The target is a DUF2249 domain-containing protein from Neisseriales.

Target sequence: MPAQDLRNMAPPGPIEIILNAADELQAGGEASFILPHFPGPLIPMLDEYAALEYRFETSSEGGVLLHLRRPAED

Starting nanobody, numbered sequentially along its chain: EVQLLESGGGEVQPGGSLRLSCAASGFIISNHILSWYRQAPGKQREWVSTILRDGSTFYAESVKGRFTISRDNAKNTLYLQMSSLRAEDTAVYYCAARGYIPGDDENWLRPDLDYWGQGTLVTVKP

In silico complex, binder last:
Amino acid sequence: MPAQDLRNMAPPGPIEIILNAADELQAGGEASFILPHFPGPLIPMLDEYAALEYRFETSSEGGVLLHLRRPAED
Amino acid sequence: EVQLLESGGGEVQPGGSLRLSCAASGFIISNHILSWYRQAPGKQREWVSTILRDGSTFYAESVKGRFTISRDNAKNTLYLQMSSLRAEDTAVYYCAARGYIPGDDENWLRPDLDYWGQGTLVTVKP
């Protein structure tokens, strides 16, 4: 699944899109985003969502991929 | 049994340096992403720096070039070397560790595997 490229979006657009995805993601769902910088401020915000898991990938092109998933319900 | 304990805070003149330490017990820091945050009086907690499992480091713009995050896996300790300190760096500094899912090689992080220290105060004189 292709990541949503947020690198050309002015703040606060990328954070709003990611947090909305974190809120709306269904059990078993995943979403991915390309960011221009490591999203350090976002980490504590993501930590507040129930059952949400996340992963970072560094990119050779500069920037960071952020992956979100919500595992299937118990 | 899990504990993060910050130390190395204190009072320093502008332009000075301090090294903060964050000693971990009850878990192995090499299985975590490690971060520093800070909170000045009356302000929201602010991200400072993060080091990933692969050793990649990232910094808030306000501290780039002045602060260096590092870790010593043998001592199970995270560090923040601070230099060229300014009055606006005055804050309580917190270390945080966020665990990778046990047995997962894919680097997924889960919020309920996170730990925070109690903080160490850094005061930079005006």

All structures here are computed rather than measured, so read every effect on binding as a prediction.

The first variant, R110G in the binder's CDR3 loop, leaves predicted affinity about level with the starting design. The arginine rests against target E53, whereas glycine only grazes target D47 and L52. Although arginine and glutamate carry opposite charges, they form no salt bridge here, and the long side chain appears dispensable. The starting design remains the reference, the design to beat until a variant improves on it.

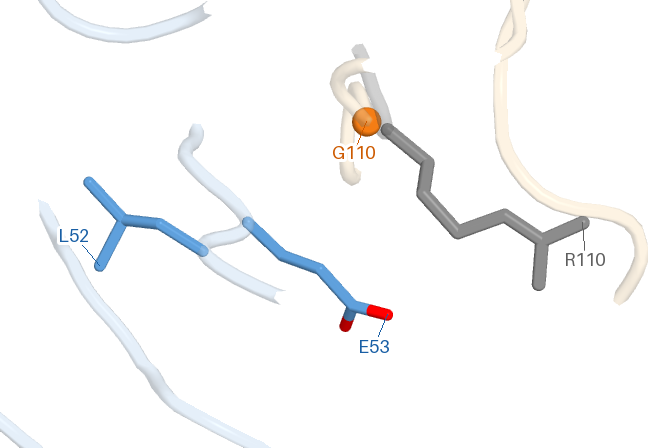
R110G beside target L52 and E53, with the old side chain in gray, the new one in orange and target residues in blue. Dashes in these pictures mark polar contacts in a single prediction; the discussion ignores those that don't recur across predictions.

W108Q, also in CDR3, is expected to hurt binding severely. The tryptophan lies across target strand residues E53, Y54, R55, H67, L68 and R69. With glutamine, the model cannot place the binder reliably. A broad indole ring can cover the hydrocarbon stems of charged side chains, something a smaller, polar amide probably cannot match.

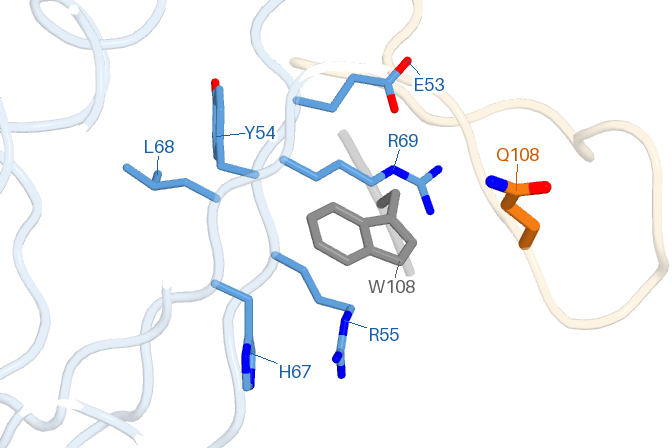
W108Q laid onto the reference pose, with target E53, Y54, R55, H67, L68 and R69.

At the next position, L109F is computed to be unfavorable. Leucine packs against target Y54 and F56, and its backbone forms a hydrogen bond with the backbone of Y54. Phenylalanine keeps both interactions with Y54 but loses F56, while binder N107 stops packing against target R55. The larger, rigid ring may fit poorly beside this strand.

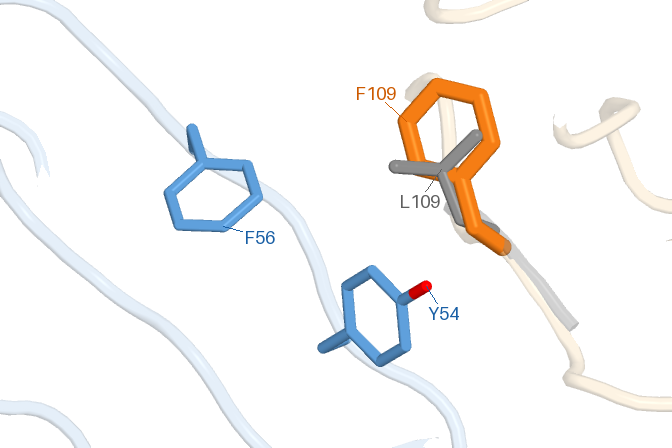
L109F next to target Y54 and F56.

Predicted affinity decreases with the CDR3 replacement D104Y. Aspartate forms a salt bridge with target R69, which tyrosine merely brushes. The likely cost is giving up a charge pair without gaining any real packing from the added ring.

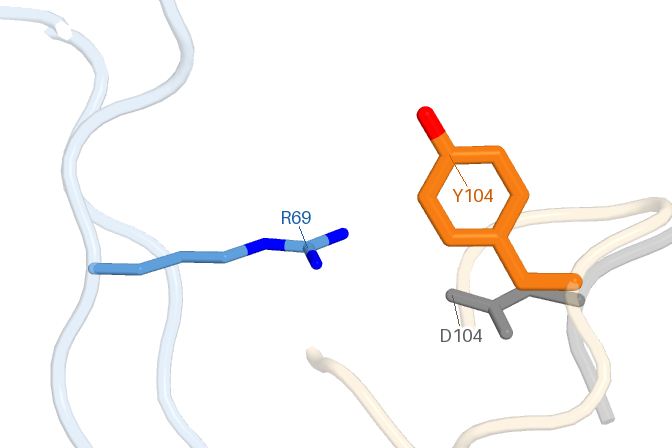
D104Y with target R69.

In CDR1, I33P makes the nanobody far less likely to bind, by the model. Isoleucine has only faint contact with target I43 and F56, yet the proline variant yields no dependable arrangement of the complex. Such light contacts hardly explain so large an effect. Proline restricts the backbone and removes an amide hydrogen, so it may disturb the binder's own structure.

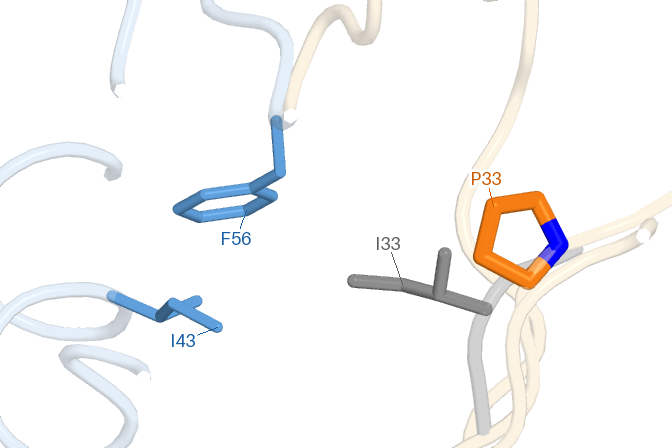
I33P near target I43 and F56.

F58G, in CDR2, is computed to be strongly unfavorable. The phenylalanine sits against F38 in a target loop and T58 on a target strand, and without it the binding orientation becomes uncertain. Glycine offers no side chain to cover this surface and also makes the backbone more flexible. Either effect could contribute.

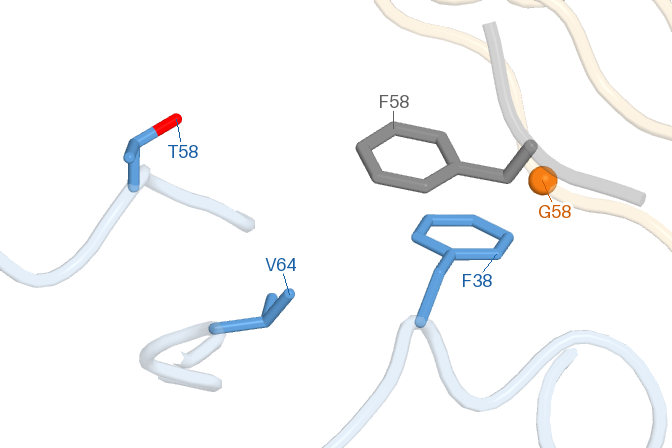
F58G with target F38, T58 and V64.

A larger ring at the same position, F58W, is expected to hurt. Tryptophan retains target F38 but trades T58 for H37, G63 and V64. Elsewhere, binder D54 gains a hydrogen bond to target T58, and binder N107 loses its packing against target R55. Touching more residues is no guarantee of a better fit, and the extra bulk may shift how the binder sits.

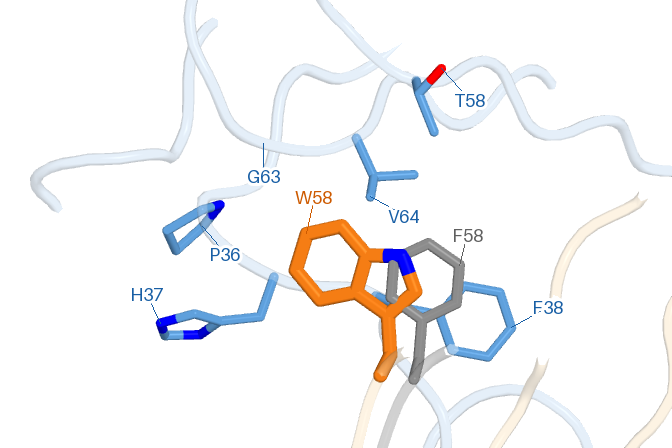
F58W among target P36, H37, F38, T58, G63 and V64.

The CDR3 pair R98V+I101M is computed to be roughly neutral. Arginine packs against I43 and D47 on the target helix and forms a salt bridge with D47, while valine only skims these residues and target Y54. Methionine keeps the contact that isoleucine makes with target E53, and binder P111 gains packing against target Y54. The salt bridge therefore seems expendable, although the two replacements could be offsetting each other. Neither is kept.

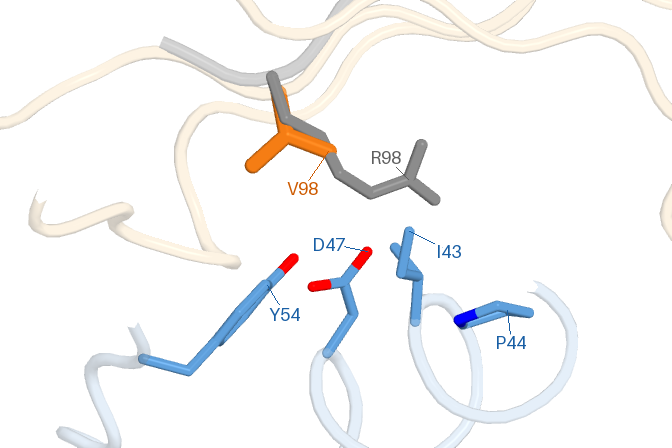
R98V with target I43, P44, D47 and Y54.

With W108R, predicted affinity decreases sharply. In place of the tryptophan's broad contact with target E53 to R55 and H67 to R69, the model finds no trustworthy binding mode. Arginine is long and has a flat tip, but it lacks the wide ring that this site seems to need. Its positive charge may also be unwelcome near target R55 and R69.

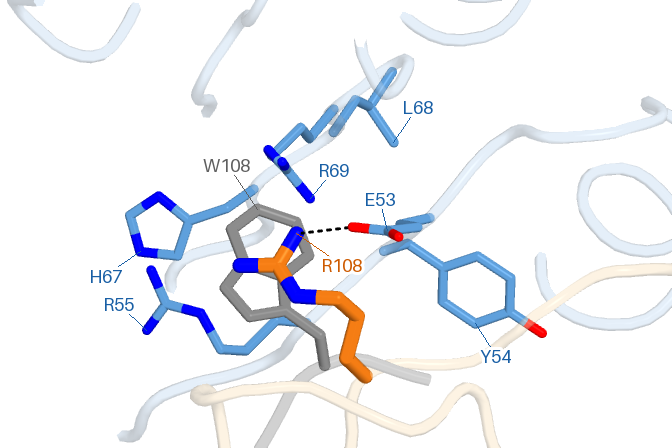
W108R with target E53, Y54, R55, H67, L68 and R69.

L109I is expected to help, and this variant becomes the reference. Isoleucine preserves the backbone hydrogen bond and packing with target Y54 but gives up target F56. Meanwhile, binder L52 comes to rest against F56, and binder P111 against Y54. Phenylalanine at 109 also loses F56, so that contact alone cannot separate the two outcomes. Isoleucine branches closer to the backbone and tends to favor an extended conformation, which may seat the loop better along the target strand.

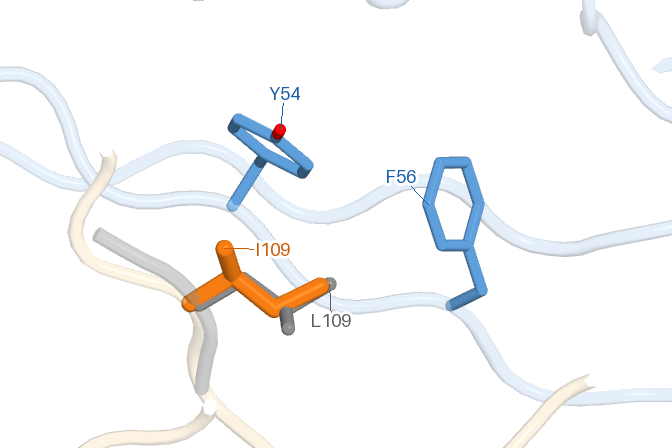
L109I beside target Y54 and F56.

Predicted affinity increases with I33M+N107G, and both replacements join L109I in the reference. In CDR1, isoleucine now packs against target F56, while the longer, more flexible methionine also reaches target I43 and Y54. In CDR3, asparagine and glycine alike make only glancing contact with target Y54 and R55, and binder E106 loses a backbone hydrogen bond to R55. Better hydrophobic filling or a more pliable loop could explain the gain, but neither replacement is tested alone.

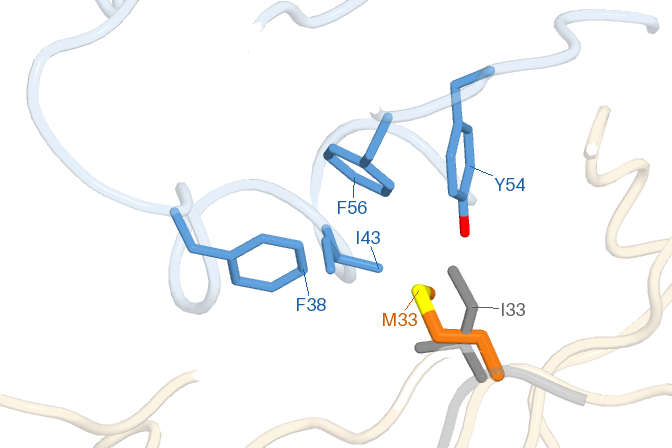
I33M among target F38, I43, Y54 and F56.

The CDR2 pair L52I+F58Y is computed to be unfavorable. Binder L52 packs against target F38 and F56, which isoleucine scarcely reaches. Tyrosine at 58 keeps target F38, adds V64 and forms a hydrogen bond with T58 in place of packing against it. Binder M33 also loses its packing with target Y54. The new hydrogen bond may not repay the looser hydrophobic fit, though the cost cannot be assigned to one replacement.

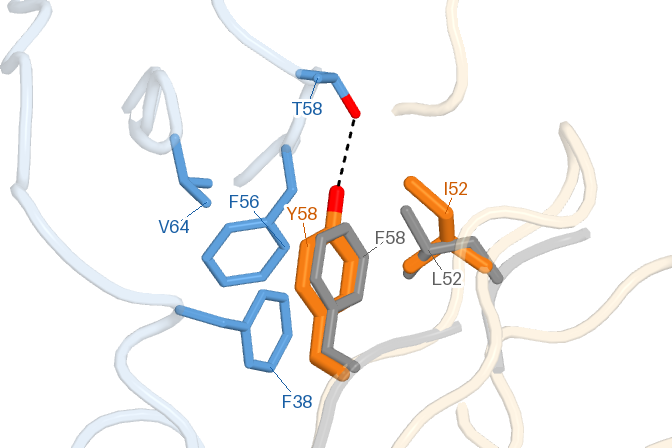
L52I+F58Y with target F38, F56, T58 and V64.

R98H makes the nanobody more likely to bind, by the model, and is carried into the reference. The arginine's packing against target I43 and D47 disappears, along with its salt bridge, and histidine only lightly touches target I43 and Y54. Binder F58 gains target V64, and binder E106 gains target R55. However, binder M33 stops packing against I43 and Y54, and binder I101 loses target E53. This mixed exchange does not clearly explain the improvement. Together with the earlier valine variant, it suggests that the salt bridge is unnecessary, perhaps because pairing charges requires stripping away some of their water.

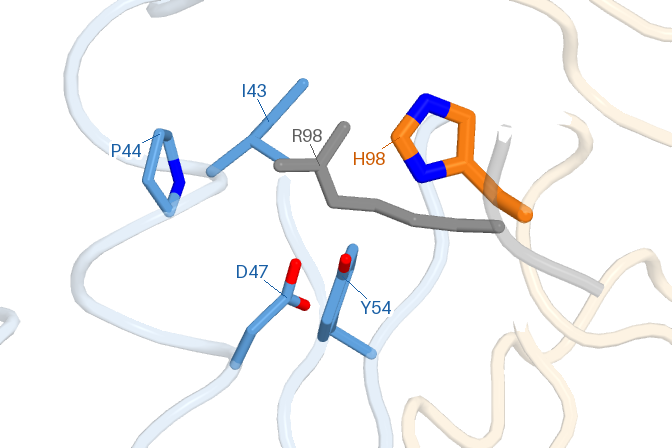
R98H near target I43, P44, D47 and Y54.

I109G is expected to hurt badly. The backbone hydrogen bond with target Y54 survives, but the packing against that residue is gone. Binder E106 also loses target R55, while binder M33 regains target I43. The hydrogen bond alone appears insufficient, and a side chain is probably needed to cover Y54 and steady the loop.

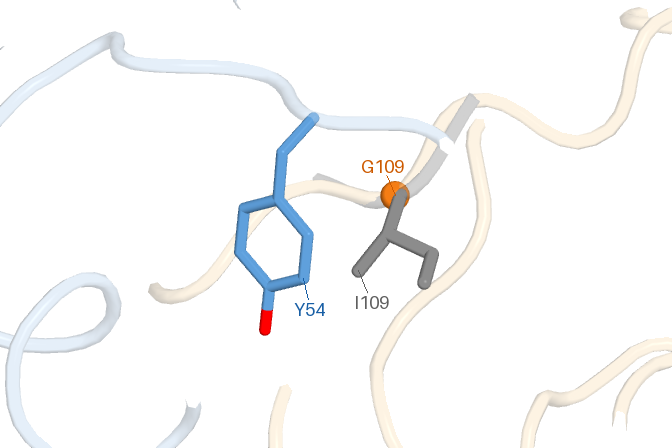
I109G next to target Y54.

Predicted affinity decreases steeply with W108I. Of the strand surface covered by tryptophan, isoleucine retains only target E53. Binder R110 gains a salt bridge with E53, and binder E106 loses its packing against target R55. Since polar, charged and aliphatic replacements all fare poorly at 108, the site seems to depend on the size and flat shape of the ring as well as its hydrophobicity.

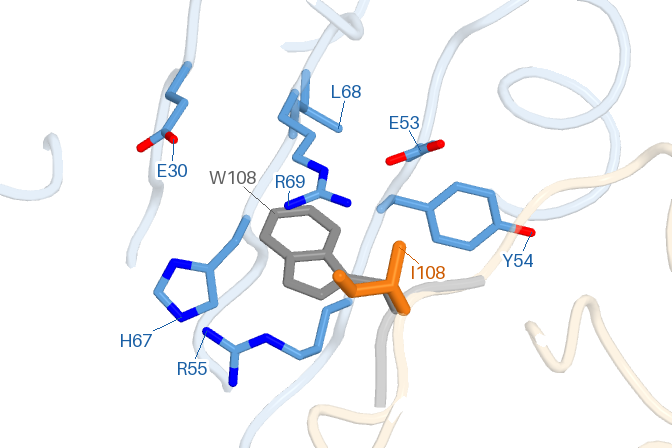
W108I with target E30, E53, Y54, R55, H67, L68 and R69.

R110I is computed to be unfavorable. Both arginine and isoleucine pack against target E53, so the contacts offer no explanation. Glycine is tolerated here in the starting design, which argues against a need for positive charge. A branched hydrophobic side chain may simply suit this spot poorly, though the two variants arise from different references.

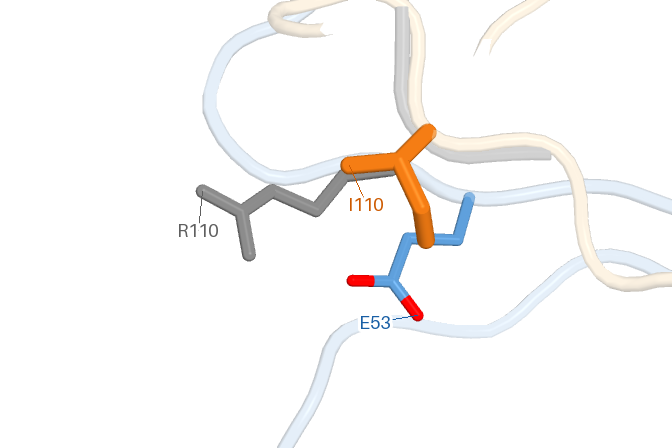
R110I beside target E53.

The best design overall is I33M+R98H+N107G+L109I. Its predicted affinity is far higher than that of the starting nanobody, and its interface is modelled with confidence.

Final sequence: EVQLLESGGGEVQPGGSLRLSCAASGFIISNHMLSWYRQAPGKQREWVSTILRDGSTFYAESVKGRFTISRDNAKNTLYLQMSSLRAEDTAVYYCAAHGYIPGDDEGWIRPDLDYWGQGTLVTVKP

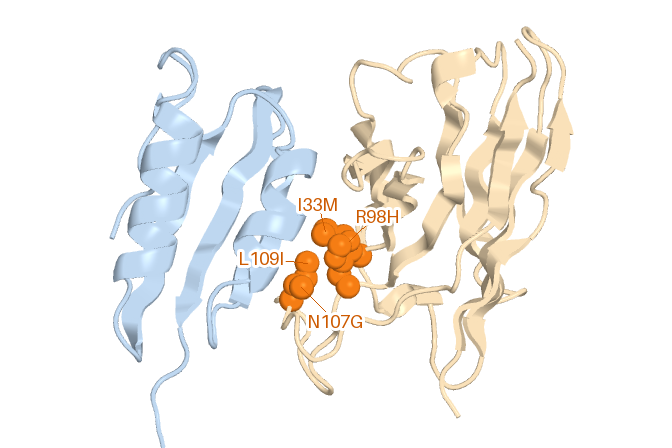
The whole final complex, with the target in pale blue, the binder in pale orange and the side chains that differ from the start as orange spheres.

Against this target, the predictions favor a CDR3 that lies closely along the strands. Binder position 108 calls for tryptophan to span target E53 to R55 and H67 to R69. Position 109 pairs its backbone with target Y54 and does best with a medium-sized aliphatic side chain, isoleucine ahead of leucine. A second patch centers on target F38, which is covered by binder W47, T50 and F58, while binder Y37 meets P44 on the target helix. Of these binder positions, only 58 is varied, and phenylalanine fares best.

Around those patches, the predictions favor histidine over arginine at binder position 98, methionine at 33 together with glycine at 107, and aspartate over tyrosine at 104. They argue against replacing W108, putting glycine or a larger ring at 58 or 109, introducing proline at 33 or isoleucine at 110, and combining L52I with F58Y. Overall, a close fit of shape appears to be a better guide to predicted affinity here than added bulk or an extra polar bond.